Interviewer: The target is a DUF192 domain-containing protein from Candidatus Nanopusillus sp.: MKKIVYWKGLNAIFGLMFKIPKENTLYVLDIGKRKKANIHTFFCLKNLDIFLLDEKLNIVEFYKNVKPFRIIFPKKEFRYIVEGVSVSFEDIEYIRNNFKI

The starting nanobody, numbered sequentially along its chain, is: QVQLQESGGGSVQAGGSLRLSCVASGSISSINPMDWYRQAPGKQRELVAGIYSSGITSYGDFVKGRFTISRDNAKNTVYLQMDSLKPEDTAVYYCAAIVVRGRFVEEVYWGHGTQVTVSS

Here is the predicted structure of the unmutated complex.
Amino acid sequence: MKKIVYWKGLNAIFGLMFKIPKENTLYVLDIGKRKKANIHTFFCLKNLDIFLLDEKLNIVEFYKNVKPFRIIFPKKEFRYIVEGVSVSFEDIEYIRNNFKI
Amino acid sequence: QVQLQESGGGSVQAGGSLRLSCVASGSISSINPMDWYRQAPGKQRELVAGIYSSGITSYGDFVKGRFTISRDNAKNTVYLQMDSLKPEDTAVYYCAAIVVRGRFVEEVYWGHGTQVTVSS
Repeated sequence: MKKIVYWKGLNAIFGLMFKIPKENTLYVLDIGKRKKANIHTFFCLKNLDIFLLDEKLNIVEFYKNVKPFRIIFPKKEFRYIVEGVSVSFEDIEYIRNNFKI
Repeated sequence: QVQLQESGGGSVQAGGSLRLSCVASGSISSINPMDWYRQAPGKQRELVAGIYSSGITSYGDFVKGRFTISRDNAKNTVYLQMDSLKPEDTAVYYCAAIVVRGRFVEEVYWGHGTQVTVSS
């Protein structure tokens, strides 16, 4: 069972920058509104799985095993970023079922 | 507004070396990191190397220890030392200055590019 860490405000803006992500933890970054924006892994310390979700927590795009020092260019708008060392489609379903707004 | 000026490109034979420079000027206080990218005809632009203001570096997979990025913060200049050049390294090399806000890219400033040509 993975732990869910939910971030809003500045914590969501910075995410896992300068942080060593804990194993078995899902980091949910709530950016507050739908937006289309480029995301980077500068200053991230580990390879990350990164899932972009809409307001209903549906997967919009995902990127596996992203190295530090990379830029991601999403094609679609998103509301949430879910990231961690290991994030699966089943983990997203777990979040949807257990993480109600 | 940020302006980037690349220099040091040119033609060399395979196995040769070149050193690229990129000087940043203008409103440079929020730039971190600075990168080198390259684009060969008919191919997508790809990361060559990047460097934080702290001096920490990262390289594209194809580099395999042949290139070294460095920076002089006092001169707002980054360098790319390219050794053991191969014909497949032939491309236009672009300097990029990145402005971030947290995990989001706010701006990418591009140089005009400098041609590197490696003949066999």

Designer: All structures and binding effects here are computed estimates, untested by experiment.

Interviewer: The first trial is Asn32Ser, in the binder's CDR1, where asparagine only grazes target Phe43. How would it change engagement?

Designer: Predicted engagement is about the same, so the starting design stays. Serine makes no lasting contact, and there was probably little to lose.

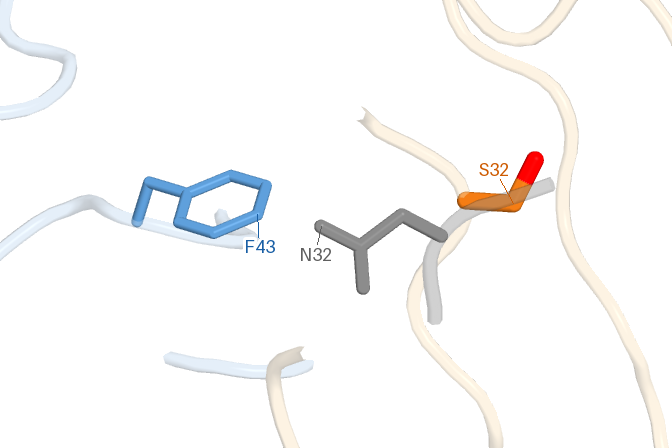
Asn32Ser near target Phe43, with the old side chain gray, the new one orange and target residues blue. Only one of the repeated predictions is pictured each time, with dashes for its possible hydrogen bonds; some don't hold up in repeat predictions, and the text doesn't count them.

Interviewer: In Ile56Thr/Val100Ile, CDR2's Ile56 has no stable contact, while CDR3's Val100 rests against target His40 and Phe42. Does this compromise binding?

Designer: No, it's a large predicted improvement, and both changes carry forward. Ile100 also reaches target Phe43, and framework Leu47 meets target Arg70. The extra carbon may fill out the aromatic patch, though Thr56, still without steady contact, could share the credit.

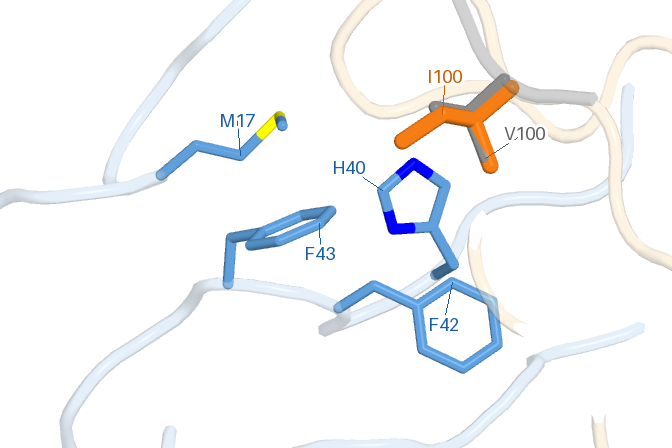
Val100Ile beside target His40, Phe42 and Phe43.

Interviewer: Take Arg103Met/Val105Thr in CDR3. Arg103 forms a salt bridge with target Glu83, hydrogen-bonds to the backbone of Ile13 and His40, and touches Phe14, Met17 and Cys44. Val105 lies against target Asn38, His40 and Ile71. Would binding suffer?

Designer: Yes, predicted binding suffers badly. The backbone-to-backbone bonds survive, but methionine loses the salt bridge and threonine stops packing against target Asn38. Losing the charge pair is a plausible cause.

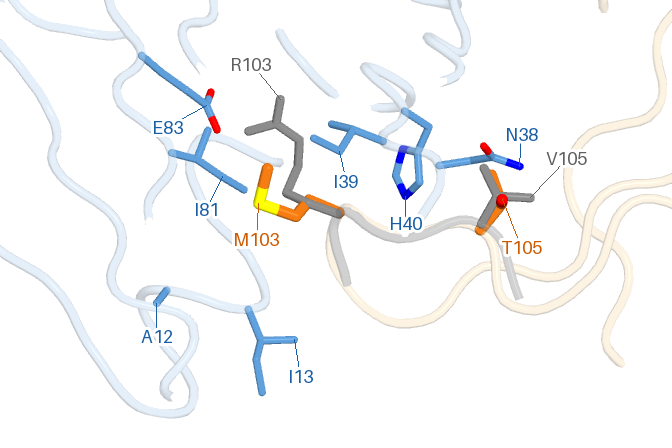
Arg103Met/Val105Thr among target Ile13, Asn38, His40 and Glu83.

Interviewer: Asp35Tyr/Arg103Ser/Val108Ile alters that arginine, CDR1's Asp35, which touches target Phe69, and CDR3's Val108, which brushes target Ile71. Would the complex be more or less stable?

Designer: Much less stable, by prediction. Tyr35 reaches target Phe42 and Ile108 finds Phe73, but Ser103, despite bonding to the target backbone, cannot reach Glu83. Several binder contacts around target Phe43 and Phe69 also go, so the blame may be shared.

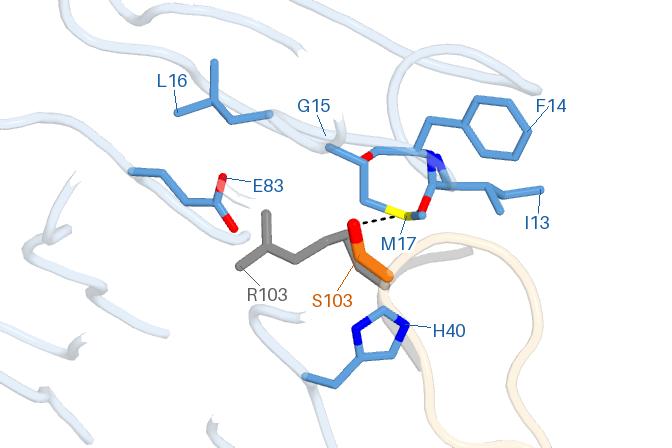
Arg103Ser near target Ile13, Phe14, His40 and Glu83.

Interviewer: Asp35Glu/Glu107Gln/Val108Thr revisits Asp35 and Val108, plus CDR3's Glu107, which has no regular partner. Tell me whether it gains or loses affinity.

Designer: It gains predicted affinity and becomes the best design so far. Glu35 shifts from target Phe69 to Phe42, Thr56 settles against Phe69, and framework Asp61 pairs with target Arg70, while a few other contacts disappear. Neither Gln107 nor Thr108 holds the target. Glutamate's longer reach may help, but it isn't isolated.

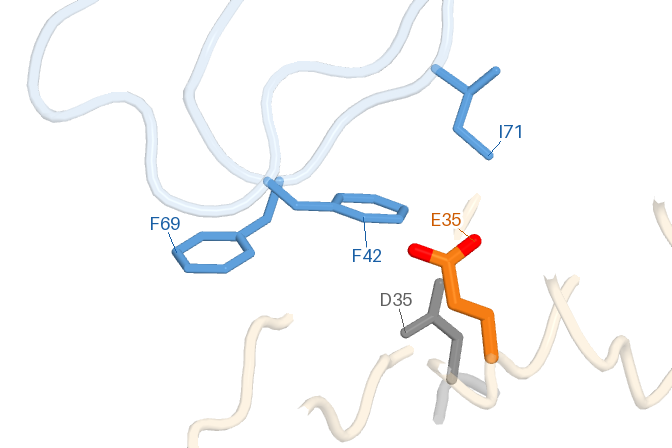
Asp35Glu beside target Phe42, Phe69 and Ile71.

Interviewer: How would Tyr52Arg/Arg103Lys change engagement? CDR2's Tyr52 nestles among target Phe42, Phe43 and Phe69, and Arg103 pairs with Glu83.

Designer: It sharply weakens predicted engagement. Lysine keeps the salt bridge but leaves target Phe14 and Cys44. Arg52 still touches target Phe43 and Phe69, yet a charged chain probably suits that cluster less than an aromatic ring does.

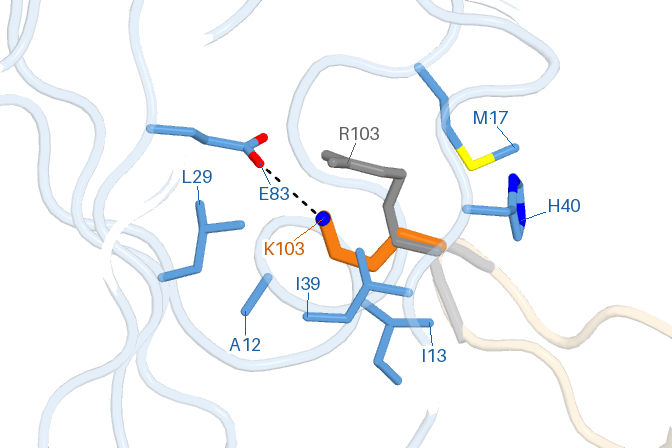
Arg103Lys near target Ile13, His40 and Glu83.

Interviewer: Consider Glu35Val/Ile100Thr/Phe104Ser. Glu35 and Ile100 both touch target Phe42, and CDR3's Phe104 sits among target Ile31, Lys35, Ile39, Phe78 and Ile81. Does this compromise binding?

Designer: Yes, severely in the prediction. Val35 moves to target Phe69, Thr100 keeps only His40, and Ser104 merely skims the surface. Emptying Phe104's largely hydrophobic pocket is a likely cost, although all three changes leave former partners.

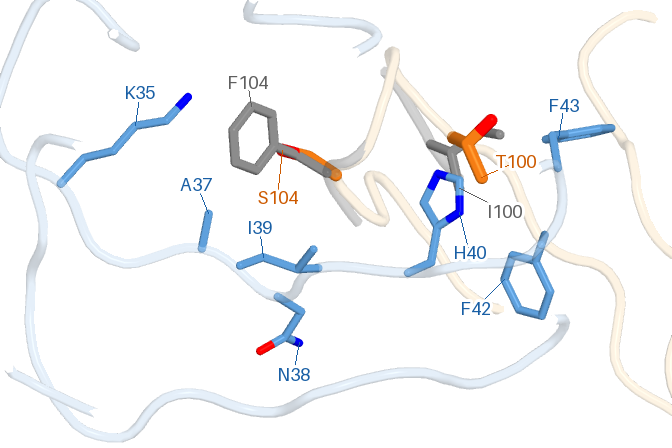
Phe104Ser/Ile100Thr near target Lys35, Ile39, His40 and Phe42.

Interviewer: In Tyr59Phe/Ile98Val/Arg103Leu, CDR2's Tyr59 grazes target Arg70, CDR3's Ile98 leans on target Phe42, and Arg103 reaches Glu83. Would binding suffer?

Designer: Yes, it's expected to suffer greatly. Phe59 gains a backbone hydrogen bond to target Arg70, but Val98 nearly loses Phe42, and leucine has no charge to offer Glu83. Those losses probably outweigh the new bond.

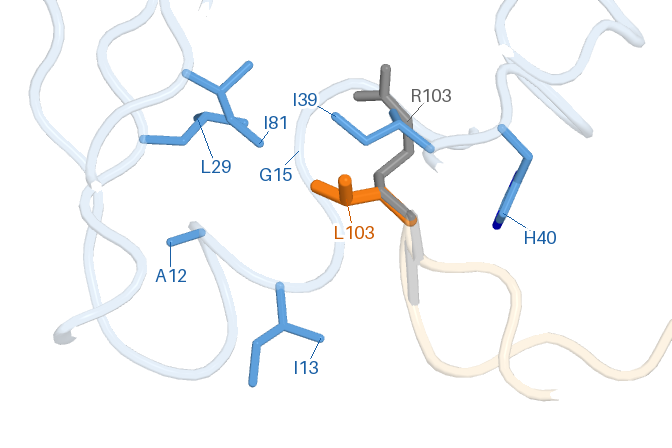
Arg103Leu among target Ile13, Ile39 and His40.

Interviewer: Glu35Asp/Gln107Glu restores two starting residues. Glu35 touches target Phe42, and Gln107 has no steady partner. More or less stable?

Designer: Less stable, as modelled. Asp35 returns to target Phe69 and Thr56 lets go of it, although other contacts come back. Since Thr108 remains, this suggests the earlier gain depended on Glu35, Gln107 or both.

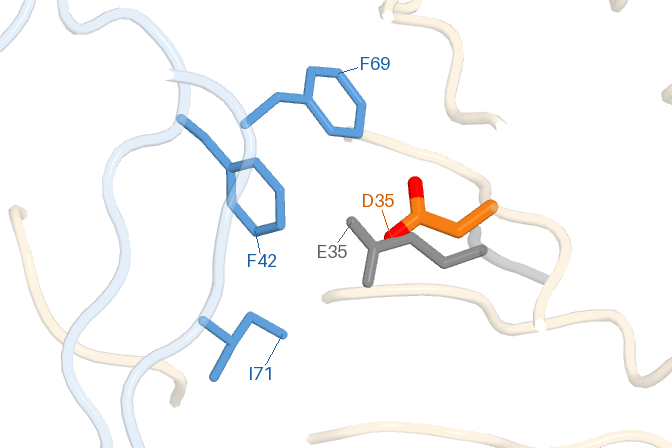
Glu35Asp beside target Phe42 and Phe69.

Interviewer: For Ser53Leu/Ser58Asn/Ile98Leu, CDR2's Ser53 brushes target Phe43, its Ser58 rests on target Phe69, and Ile98 meets Phe42. Does the variant gain or lose affinity?

Designer: It loses a lot of predicted affinity. Asn58 and Leu98 keep their partners, Leu53 finds none, and binder Leu47 parts from target Arg70. Those small differences don't readily explain such a drop.

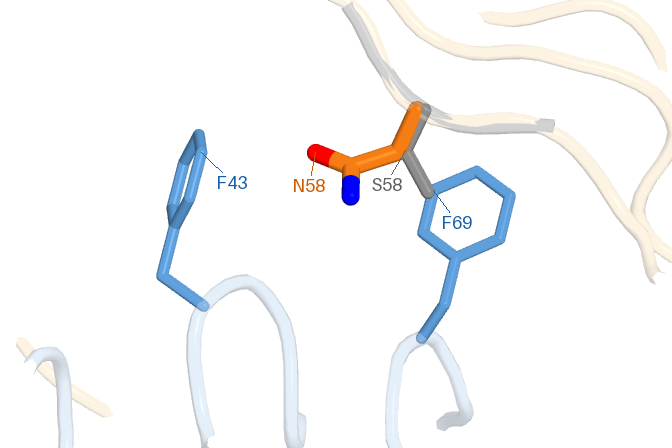
Ser58Asn near target Phe43 and Phe69, with the old binder laid onto the new pose.

Interviewer: How would Tyr52Asn alone change engagement, given the tyrosine's contacts with target Phe42, Phe43 and Phe69?

Designer: Modelled engagement is far weaker. Asparagine retains only Phe69, and binder Asp61 loses its salt bridge to target Arg70. Together with the arginine variant, this suggests that the phenylalanine cluster favors a broad aromatic ring.

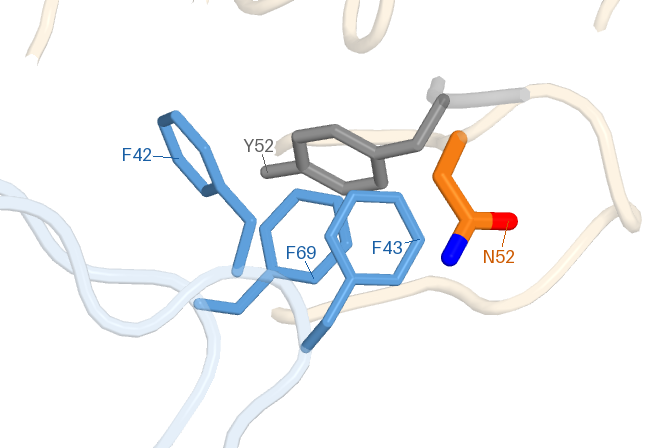
Tyr52Asn facing target Phe42, Phe43 and Phe69.

Interviewer: Does Ser53Tyr/Arg103Lys compromise binding? Ser53 lightly touches target Phe43, while Arg103 contacts target Ile13, Phe14, His40, Cys44 and Glu83.

Designer: Yes, the predicted loss is large. Tyr53 makes no lasting contact, and lysine again keeps the salt bridge but misses Cys44. Arginine's flat, multiply hydrogen-bonding tip may matter beyond its charge, though both lysine variants carry another change.

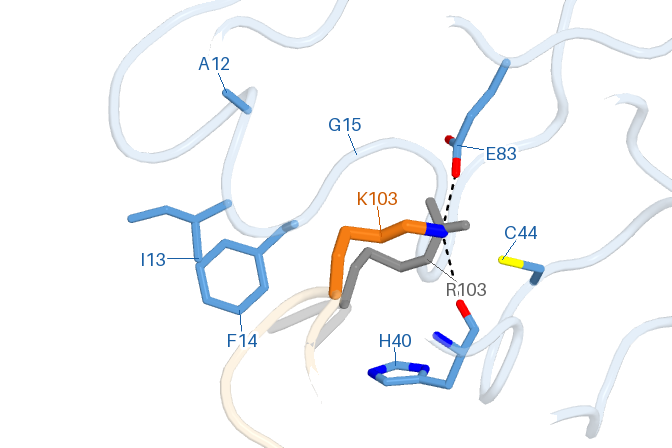
Arg103Lys among target Phe14, His40, Cys44 and Glu83.

Interviewer: Ile100Arg/Arg101Pro/Arg103Val alters CDR3 where Ile100 meets target His40 and Phe42, Arg101 grazes target Ile13, and Arg103 pairs with Glu83. Would binding suffer?

Designer: Yes, the prediction is far worse, with no reliable placement of the binder from which to read contacts. Proline might distort the loop while the other changes remove useful side chains, but that is conjecture.

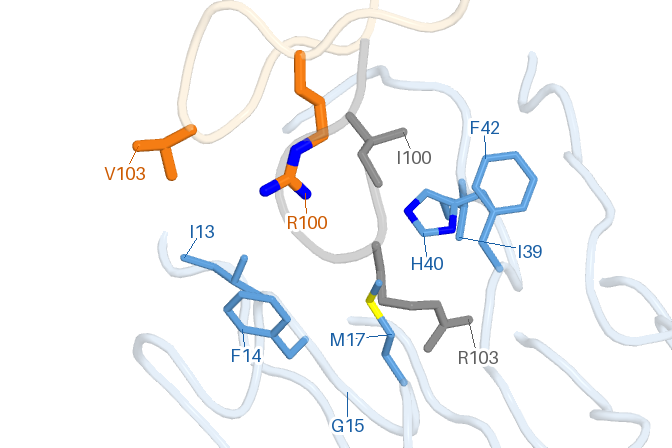
Arg103Val/Ile100Arg near target Ile13, His40 and Phe42, with the variant laid onto the earlier design's pose.

Interviewer: Ser58Gly removes a side chain lying against target Phe69. Would the complex be more or less stable?

Designer: It's computed to be less stable. Glycine hardly reaches Phe69, and binder Thr56 loses that ring too, despite gains around target Phe43. Serine may supply a snug contact or keep this stretch of CDR2 steadier.

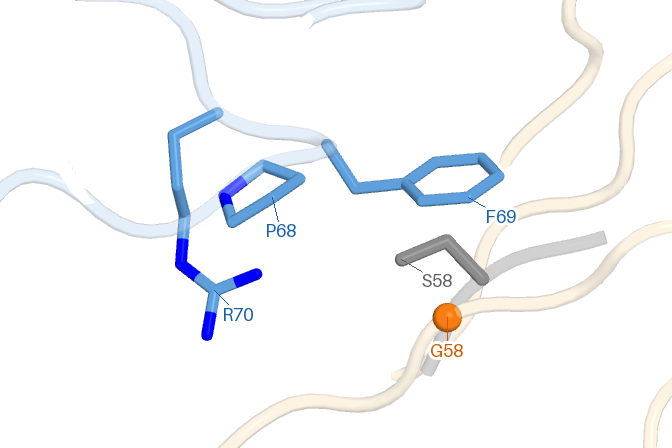
Ser58Gly beside target Pro68, Phe69 and Arg70.

Interviewer: CDR3's Gly102 hydrogen-bonds through its backbone to target His40. Tell me whether Gly102Leu gains or loses affinity.

Designer: Predicted affinity falls steeply. Leucine keeps that bond and adds contacts with target Ile13 and Phe14, while binder Asp61 loses target Arg70. The added contacts don't explain the fall; perhaps the loop needs a backbone shape that glycine adopts most easily.

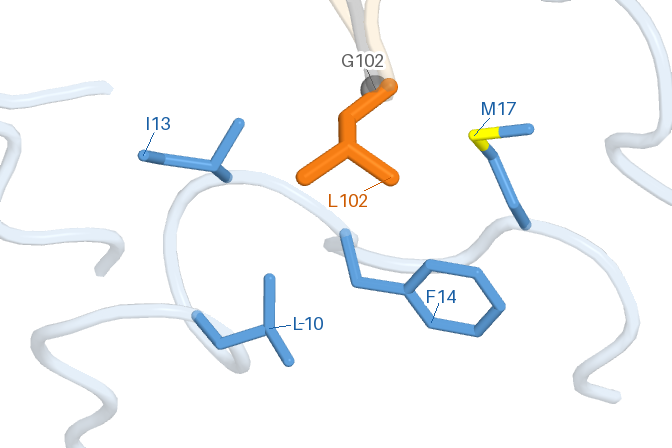
Gly102Leu beside target Ile13 and Phe14.

Interviewer: How would Arg103Met by itself change engagement, replacing the partner of target Glu83?

Designer: It greatly weakens predicted engagement. Methionine keeps the backbone-to-backbone bonds and touches target Ile13, Phe14, Leu29 and Ile81, but loses the salt bridge, the side-chain bond to His40 and contact with Cys44. This isolates the position: hydrophobic packing apparently cannot replace arginine's polar interactions.

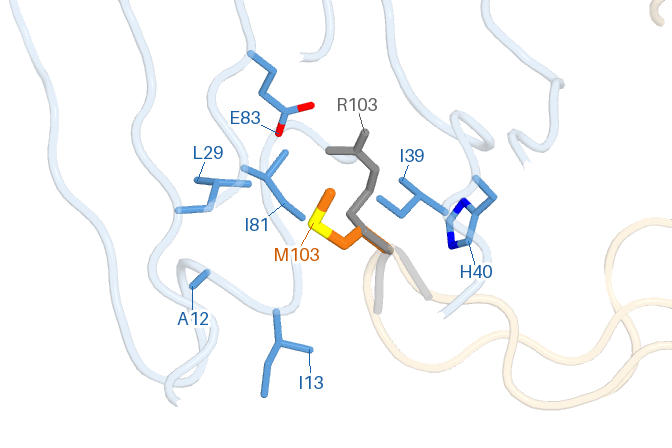
Arg103Met among target Ile13, Leu29, Ile81 and Glu83.

Interviewer: In Ser53Trp/Ile98Leu/Gly102Arg, the old residues respectively skim target Phe43, lean on Phe42 and bond to His40. Does this compromise binding?

Designer: Yes, heavily, according to the prediction. Trp53 finds no steady partner, Leu98 adds target Ile71, and Arg102 reaches target Ile13 and Phe14. Meanwhile, binder Glu35 loses target Phe42 and binder Arg103 loses Cys44. Bulk at 102 may again disturb the loop, though the other changes could contribute.

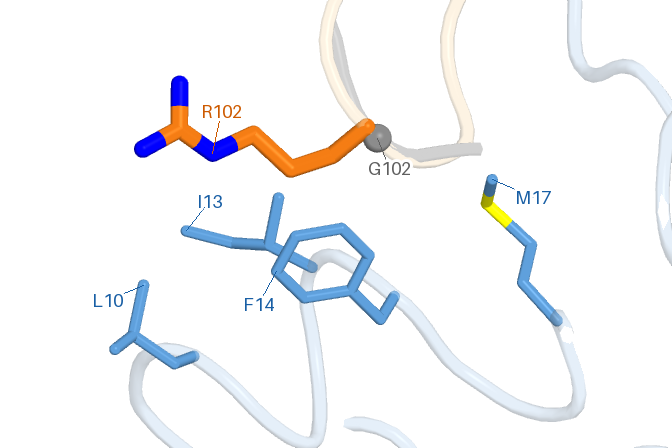
Gly102Arg beside target Ile13 and Phe14.

Interviewer: Gly102Thr/Arg103Asn changes two neighbors that both bond to target His40, one also pairing with Glu83. Would binding suffer?

Designer: Yes, predicted binding drops sharply, and the binder's position is too uncertain to assign contacts. Both positions proved sensitive to single changes, so either could be responsible.

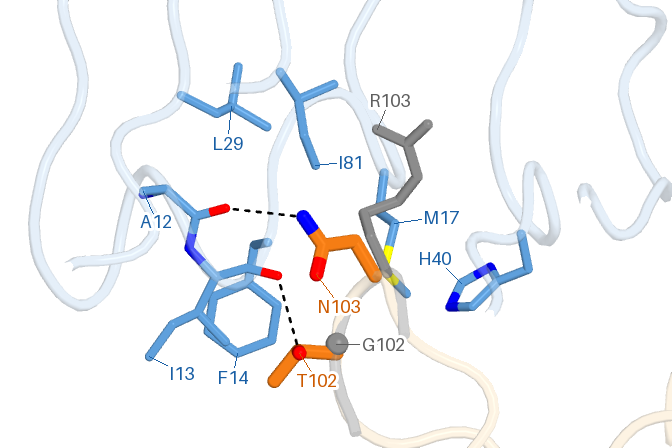
Arg103Asn/Gly102Thr near target Ile13, Phe14 and His40.

Interviewer: CDR2's Gly55 makes no sustained contact with the target. With Gly55Asp, would the complex be more or less stable?

Designer: More stable in the prediction, so the change is kept. Aspartate has no steady contact either, leaving the gain without a direct explanation. It might steady CDR2 or complement the target's positive charge from a distance.

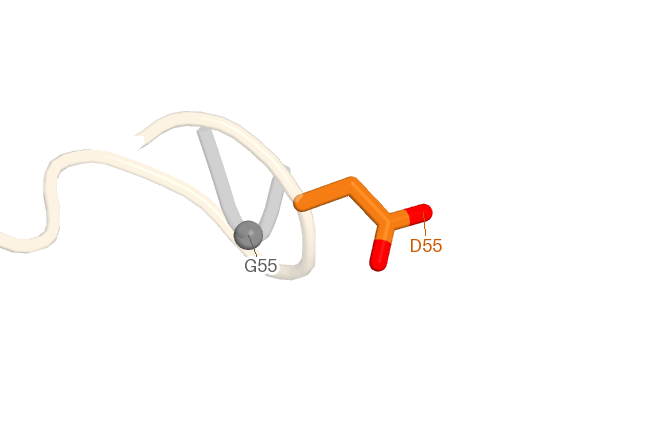
Gly55Asp, with no target residue close enough to be drawn.

Interviewer: Which design comes out best overall?

Designer: The one carrying Asp35Glu/Gly55Asp/Ile56Thr/Val100Ile/Glu107Gln/Val108Thr. It is predicted to bind far better than the start, with a confidently modelled interface.

Its sequence is: QVQLQESGGGSVQAGGSLRLSCVASGSISSINPMEWYRQAPGKQRELVAGIYSSDTTSYGDFVKGRFTISRDNAKNTVYLQMDSLKPEDTAVYYCAAIVIRGRFVEQTYWGHGTQVTVSS

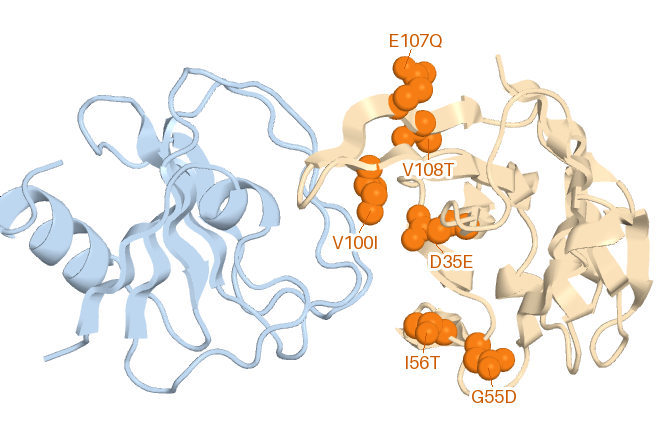
The final complex, with the target pale blue, the binder pale orange and side chains that differ from the start as orange spheres.

Interviewer: What does this target want from a binder?

Designer: The predictions favor a CDR3 with glycine at 102, arginine at 103 to reach target Glu83, and a large hydrophobic residue like Phe104 among target Ile31, Ile39, Phe78 and Ile81. The backbone of Gly102, Arg103 and Val105 supplies hydrogen bonds to target Ile13, Asn38 and His40.

Around target Phe42, Phe43 and Phe69, they favor aromatic Tyr52, isoleucines at 98 and 100, and small polar Ser58, with Glu35 and Thr56 as less certain contributors. Framework Asp61 offers a negative charge to target Lys67 and Arg70, and Asp55 appears to help indirectly.

They argue against replacing binder Arg103 or Tyr52, adding bulk at 102 or stripping the side chain from 58. Shrinking Phe104 and enlarging Ser53 also look unfavorable, though both appear only alongside other changes.